The target is an alpha/beta hydrolase from Streptomycetaceae, possibly a single domain of it.

Target sequence: MTASALHYEHPWIGRDVEDTATGRRGTLRAIAPDGDRPRPVAWLLPSGGGKEWTTDPEVLADPAPVT

Starting nanobody, numbered sequentially like the target: QVQLVESGGGLVQAGGSLRLSCAVSGRLSSTNAIGWFRQAPGKEREFVATIGRNGLLMLYADSVKGRFTISRDTAKNMVFLQMNSLKIEDTALYYCAVLNWDGGYSDNLEAKVDYWGQGTQVTVSS

Here is the predicted structure of the unmutated complex.
Amino acid sequence: MTASALHYEHPWIGRDVEDTATGRRGTLRAIAPDGDRPRPVAWLLPSGGGKEWTTDPEVLADPAPVT
Amino acid sequence: QVQLVESGGGLVQAGGSLRLSCAVSGRLSSTNAIGWFRQAPGKEREFVATIGRNGLLMLYADSVKGRFTISRDTAKNMVFLQMNSLKIEDTALYYCAVLNWDGGYSDNLEAKVDYWGQGTQVTVSS
Repeated sequence: MTASALHYEHPWIGRDVEDTATGRRGTLRAIAPDGDRPRPVAWLLPSGGGKEWTTDPEVLADPAPVT
Repeated sequence: QVQLVESGGGLVQAGGSLRLSCAVSGRLSSTNAIGWFRQAPGKEREFVATIGRNGLLMLYADSVKGRFTISRDTAKNMVFLQMNSLKIEDTALYYCAVLNWDGGYSDNLEAKVDYWGQGTQVTVSS
């Protein structure tokens, strides 16, 4: 049986955060399933533009203040 | 020993709101998530929502997305379920639960439950 749709949320979506796995900062755009993998990925958009990357939501840190 | 005490259930008209609370006593592992399940009469218990140990990662069933919001006060060991835009089909016994959940996407989250509360009744009338 295919799993029912489940929806991830995270309070830092839209905020600048650190990806401690890479030391990079970016805007957390979304938390989403990654294909058939059982764990979600965090999608990060680098400041100044460029290609998004993915990381583990559990390694995100240091959200910038909401302005 | 972990104990869960739900409160906030009751009778509400369709379109209304309720806020459920779950007080957790006892010692929890730092890896435990807390969530809500519900069971309508004659139906299997189903997952509603869960929130991770640090109060950040949240997961919702499709049927409640956009209407229900889970939140956690880690300092007080409390979890809340804000239920808005209630529908008759939301009528159920709502259980607070402690889960061994690591953020994974699973259609069998009930299998990860370590502790159940007694449940609080939510009844939505037309």

No experiment stands behind the structures or binding outcomes described here; all are computed predictions.

## Round 1: Y105E

Y105E, when placed in the starting design, is predicted to shift binding unfavorably. In the binder's CDR3, Y105 lies against target L6, Y8 and P33 and hydrogen-bonds with L6 and Y8. With glutamate, no reliable pose emerges. In this starting arrangement, a charged side chain probably cannot replace the ring on a largely nonpolar patch.

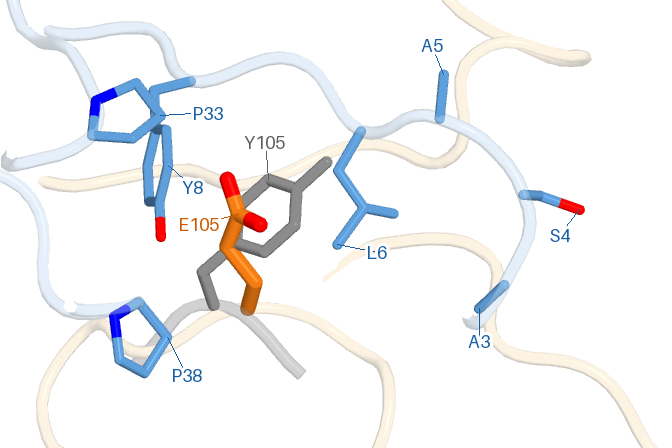
Y105E near target L6, Y8 and P33, with the old side chain gray, the new one orange and target residues blue. In every panel, a dashed line is a polar contact in that particular model; the description keeps to bonds found in a majority of the models.

## Round 2: L57I

The L57I variant is predicted to engage the target less strongly than the incumbent, still the starting design. L57, in CDR2, rests against target Y8, whereas the isoleucine variant cannot be placed with confidence. Both residues are hydrophobic and equal in size, so branching next to the backbone may spoil the fit.

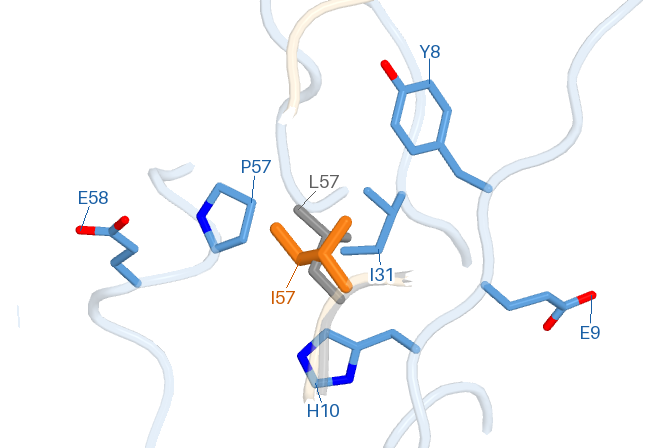
L57I with target Y8, H10, I31 and P57.

## Round 3: L57T and M58Q

If L57T and M58Q were made together, predicted binding would be compromised. Binder L57 touches target Y8, while its neighbor M58 pairs backbone to backbone with E9 and leans on E9 and H10. The variant's pose is uncertain. Both substitutions make CDR2 more polar, but their effects cannot be separated.

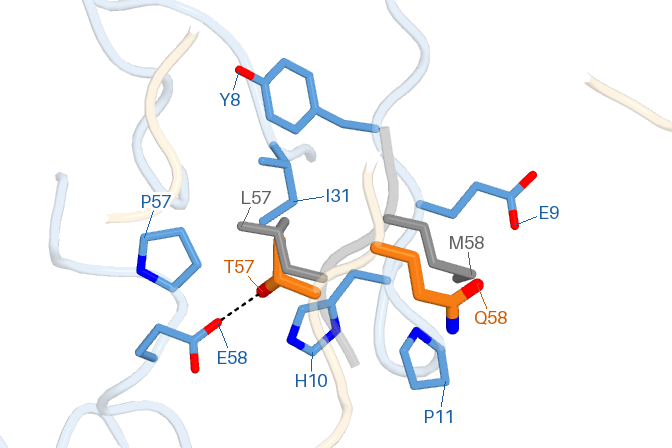
L57T and M58Q with target Y8, E9, H10 and I31.

## Round 4: L57R

Computationally, the binder carrying L57R binds far less favorably than the incumbent. A long, charged side chain replaces the leucine against target Y8, and no dependable pose is found. Together with the isoleucine result, this suggests that the site needs both leucine's nonpolar character and its shape.

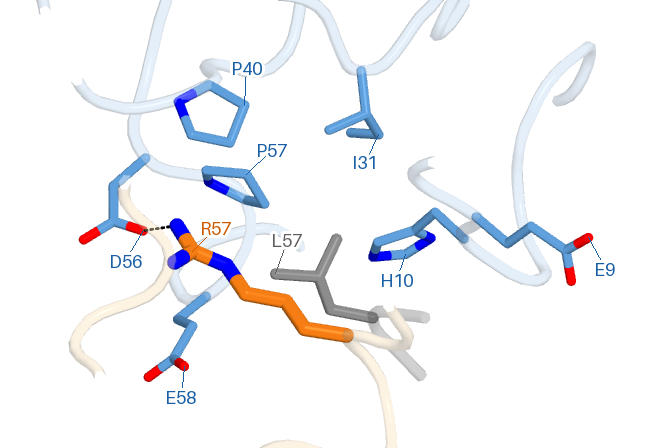
L57R with target H10, I31, P40 and E58.

## Round 5: L59V

Owing to L59V, the modelled complex strengthens, and the variant becomes the incumbent. In CDR2, leucine touches L6, H7 and Y8 of the target strand; valine keeps L6 and Y8. Binder N54 and L56 gain hydrogen bonds to target E58, while M58 leaves target H10 and Y105 leaves L6. The smaller hydrophobic residue may let CDR2 settle closer to the helix bearing E58.

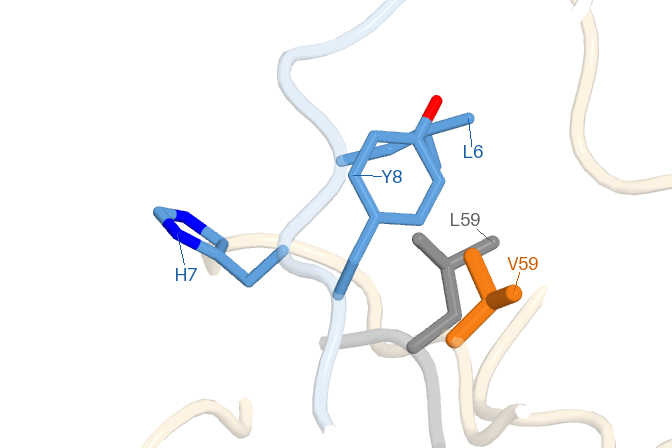
L59V with target L6, H7 and Y8.

## Round 6: G103S

G103S, when placed in the incumbent, shifts predicted binding favorably and is retained. This CDR3 glycine donates or accepts a backbone hydrogen bond with target Y8, whereas serine makes no lasting contact. Binder W101 moves from target L6 to R39 and P40, and G55 gains a backbone hydrogen bond to target E58. The benefit is probably indirect, with the less flexible serine reshaping the loop.

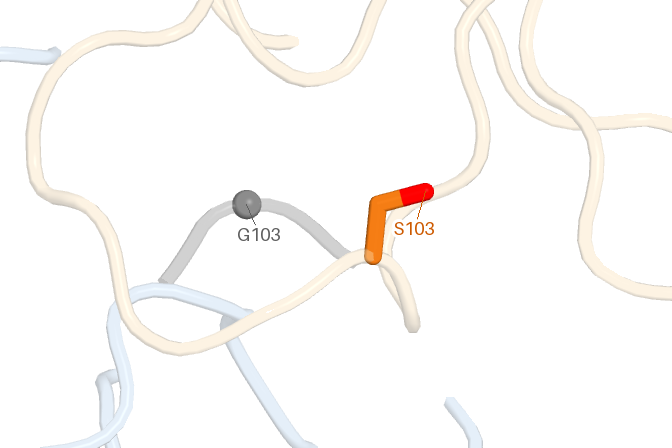
G103S, with the old binder laid onto the new pose and no target residue near enough to draw.

## Round 7: L56I

The L56I variant is expected to engage the target far less strongly than the incumbent. In CDR2, L56 nestles against target H10, P11, W12 and E58. Isoleucine keeps the others, and the backbone hydrogen bond to E58, but loses W12. Its early branch may shorten its reach toward the tryptophan, although the contacts only partly explain so large a drop.

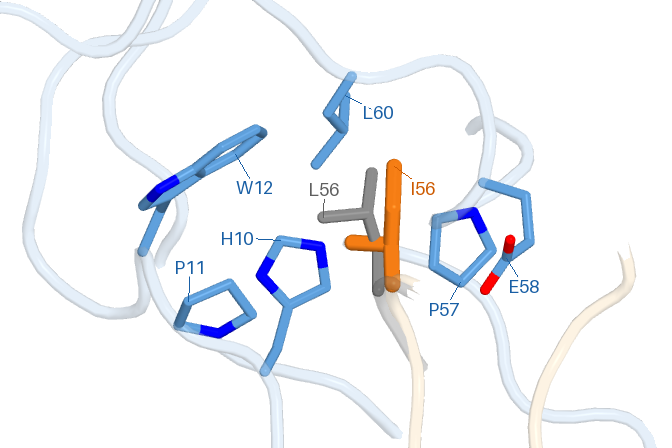
L56I with target H10, P11, W12 and E58.

## Round 8: R53K

If R53K were made, predicted binding would be essentially untouched, so the incumbent stands. R53, in CDR2, forms a salt bridge with target D56, while lysine merely grazes target E58. That bridge therefore seems to contribute little.

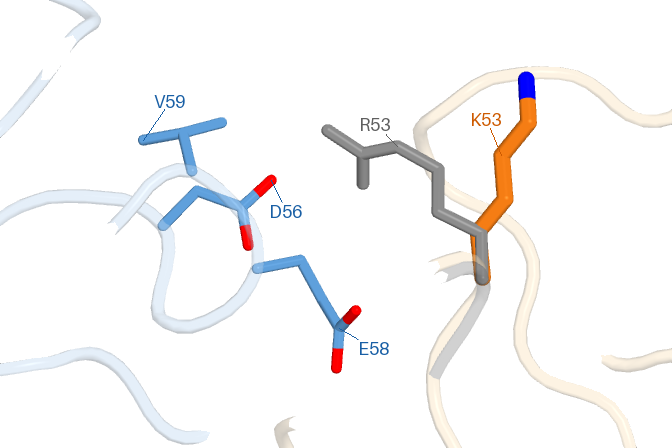
R53K with target D56, E58 and V59.

## Round 9: G55Q

Computationally, the binder carrying G55Q binds comparably to the incumbent, and glycine stays. Either residue at this CDR2 position hydrogen-bonds to target E58 through its backbone, which may explain why the side chain matters little. In the framework, Y60 gains contact with target H7 as D62 loses it.

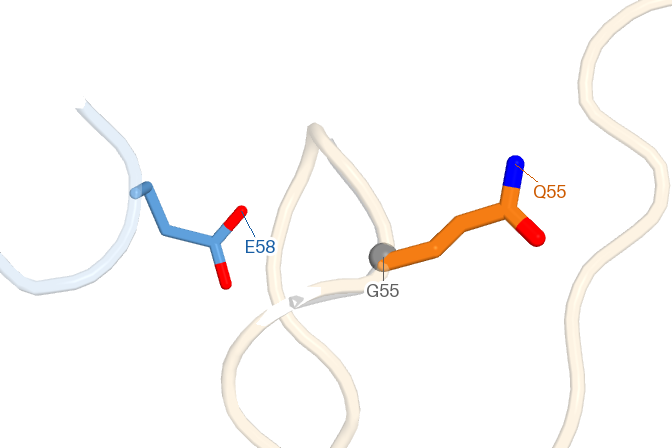
G55Q beside target E58.

## Round 10: V59Q

Owing to V59Q, the predicted complex weakens sharply. Binder V59 sits against target L6 and Y8, and with glutamine no trustworthy pose remains. A polar amide is probably costly to bury there. Of the residues tried, compact valine suits this site best, followed by leucine.

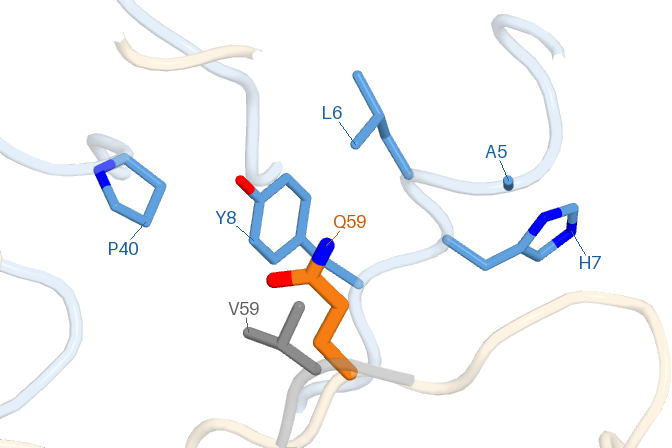
V59Q with target L6, H7 and Y8.

## Round 11: L56M

L56M, when placed in the incumbent, leaves predicted binding about where it was and is not adopted. Methionine preserves the binder leucine's contacts with target H10, P11, W12 and E58. As with isoleucine, binder N54 gains contact with E58 and D62 loses some with target A5, which points to W12 as the likelier difference between the two outcomes.

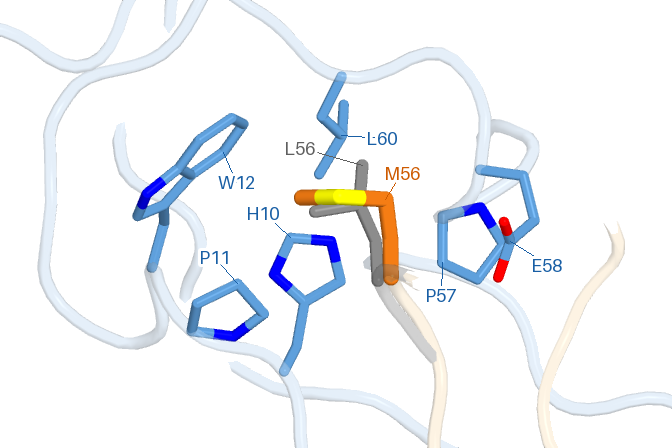
L56M with target H10, P11, W12 and E58.

## Round 12: M58H

The M58H variant is predicted to engage the target more strongly than the incumbent, and replaces it. Histidine keeps this CDR2 position's backbone pairing with target E9 but gives up methionine's side-chain contact. Binder L57 gains target I31 and L109 gains P38, while R53 trades its salt bridge for a backbone hydrogen bond to target E58, and N54 and G55 each lose a bond to that residue. These mixed changes do not clearly explain the gain.

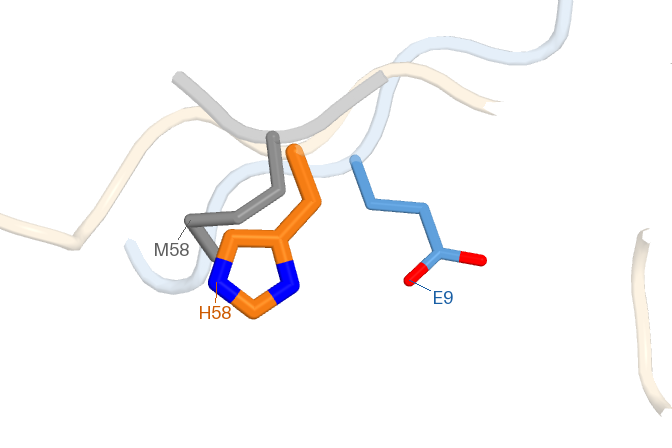
M58H beside target E9.

## Round 13: G52R and D107F

If G52R and D107F were made together, predicted binding would be severely compromised. G52, in CDR2, only brushes target E58, and D107, in CDR3, only brushes M1 and P38. The variant has no credible pose. Either bulky replacement could crowd the interface or distort its loop, and neither is tested alone.

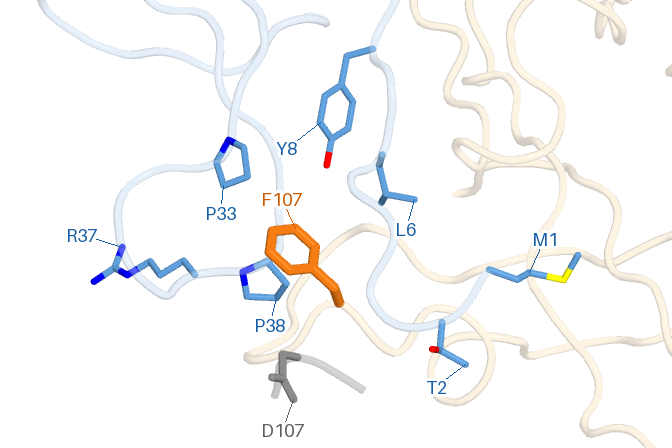
D107F with target M1, L6, P33 and P38.

## Round 14: S106T

Computationally, the binder carrying S106T binds much like the incumbent, which is kept. This CDR3 serine skims target P38, and threonine skims R37 and P38. At the margin of the interface, an extra methyl group apparently has little to gain or disturb.

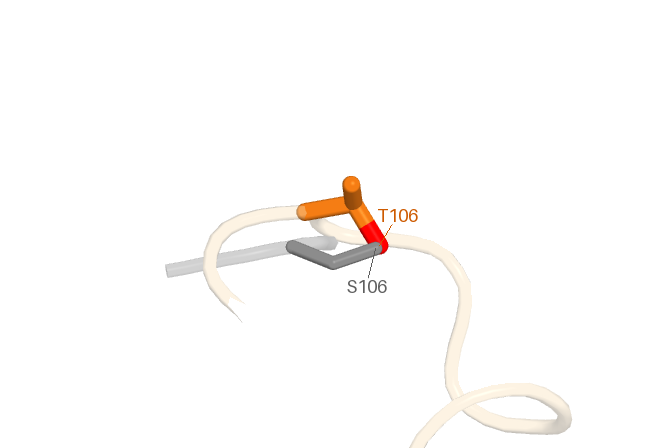
S106T, with no target residue near enough to draw.

## Round 15: L109Y

Owing to L109Y, the modelled complex weakens. In CDR3, L109 contacts target L6 and P38, but tyrosine retains only L6. Binder W101 also loses P38, and L57 loses P40, despite new hydrogen bonds from W101 and K112. The larger ring probably disrupts the nonpolar fit around the target's proline-rich loop.

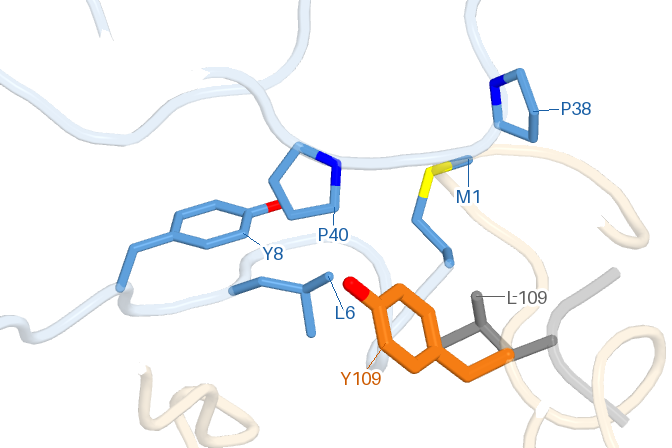
L109Y with target L6, P38 and P40.

## Round 16: W101Q and D102L

W101Q and D102L, when placed together in the incumbent, shift predicted binding very unfavorably. In CDR3, W101 covers target P38, R39 and P40, and D102 forms a salt bridge with R39. Glutamine hardly reaches R39, while leucine meets target Y8 and P40. The pose moves, parting binder F47 from target L6 and breaking the backbone pairing of Y60 with H7. Losing the ring, the charge or both could be responsible.

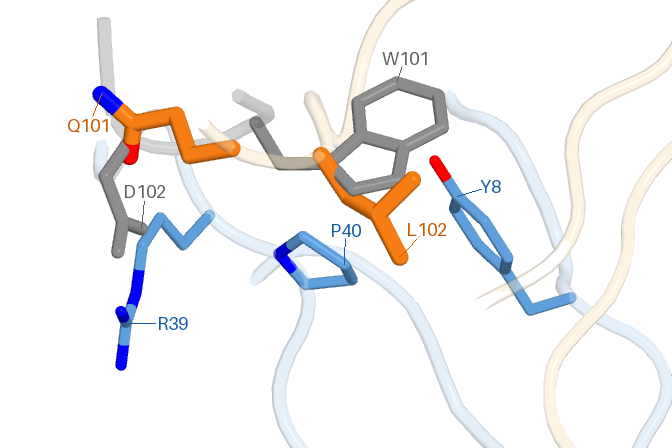
W101Q and D102L with target Y8, R39 and P40, the old binder laid onto the new pose.

## Round 17: N54R and Y105E

The variant carrying N54R and Y105E is predicted to engage the target more strongly than the incumbent, and both substitutions are carried forward. In CDR2, N54 scarcely meets target E58, whereas arginine hydrogen-bonds to the backbone of target E58 and L60; binder R53 loses its bond to E58. Y105 by now touches only target R37, and glutamate makes no stable contact. The tyrosine's diminished role may explain why a substitution unfavorable in round 1 is now tolerated. Arginine's reach plausibly helps, but the gain belongs to the pair.

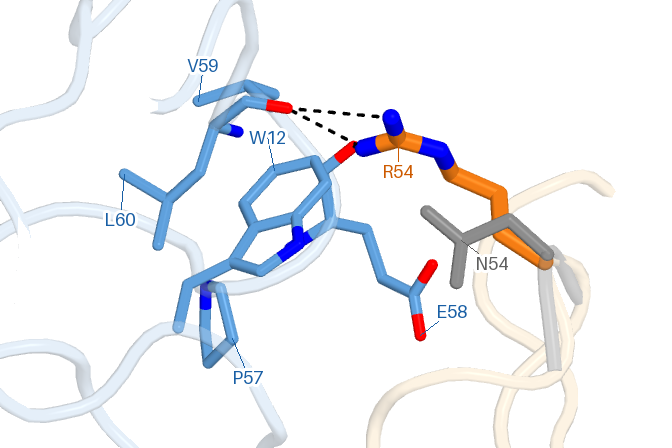
N54R with target W12, E58 and L60.

## Round 18: H58M

If H58M were made, predicted binding would be largely untouched, so histidine remains. Methionine restores side-chain contact with target E9, and the backbone pairing persists with either residue. Histidine's advantage in round 12 thus appears to depend on the surrounding design.

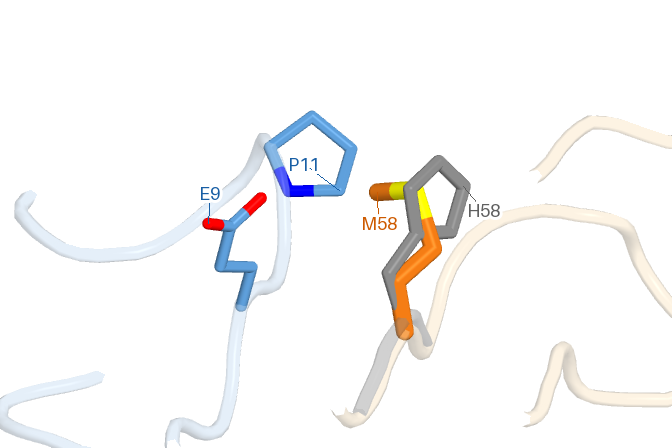
H58M with target E9 and P11.

## What the predictions favor

The best design carries N54R, M58H, L59V, G103S and Y105E. It is predicted to bind far better than the starting nanobody, through a confidently modelled interface.

Final sequence: QVQLVESGGGLVQAGGSLRLSCAVSGRLSSTNAIGWFRQAPGKEREFVATIGRRGLLHVYADSVKGRFTISRDTAKNMVFLQMNSLKIEDTALYYCAVLNWDSGESDNLEAKVDYWGQGTQVTVSS

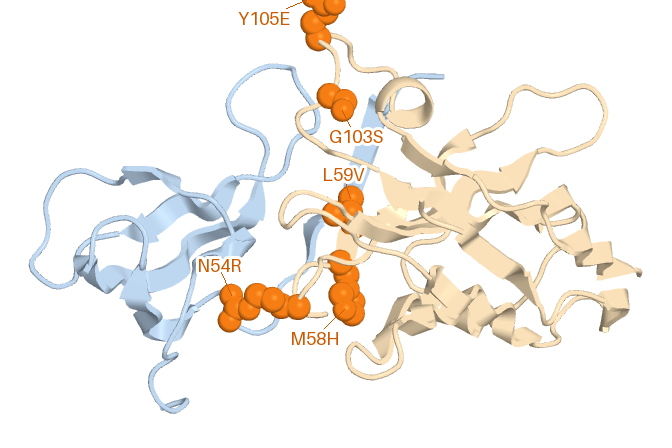
The final complex, with the target pale blue, the binder pale orange and side chains that differ from the start as orange spheres.

The predictions favor a binder that pairs with the target's N-terminal strand, joining the backbones of binder H58, Y60 and D62 to target E9, H7 and A5, with K65 also bonding to H7. Position 58 accepts histidine or methionine.

Around this pairing, hydrophobic shape matters. Position 59 favors valine against target L6 and Y8, with F47 also meeting L6. Position 57 favors leucine, which ends up against target I31, P40 and P57. Position 56 takes leucine or methionine, both of which reach target W12.

On the target's P38–P40 loop, the favored CDR3 supplies an aromatic W101, an acidic D102 for R39 and a leucine at 109, with serine at 103 probably helping indirectly. Binder R54 reaches the backbone of target E58 and L60, though it is tested only alongside E105. Positions 53, 55 and 106 tolerate the substitutions tried.

The predictions disfavor isoleucine at 56 or 57, arginine at 57, glutamine at 59 and tyrosine at 109, as well as enlarging 52 and 107 together or replacing W101 and D102 together. Removing Y105 is also disfavored while its ring still lies against target L6 and Y8.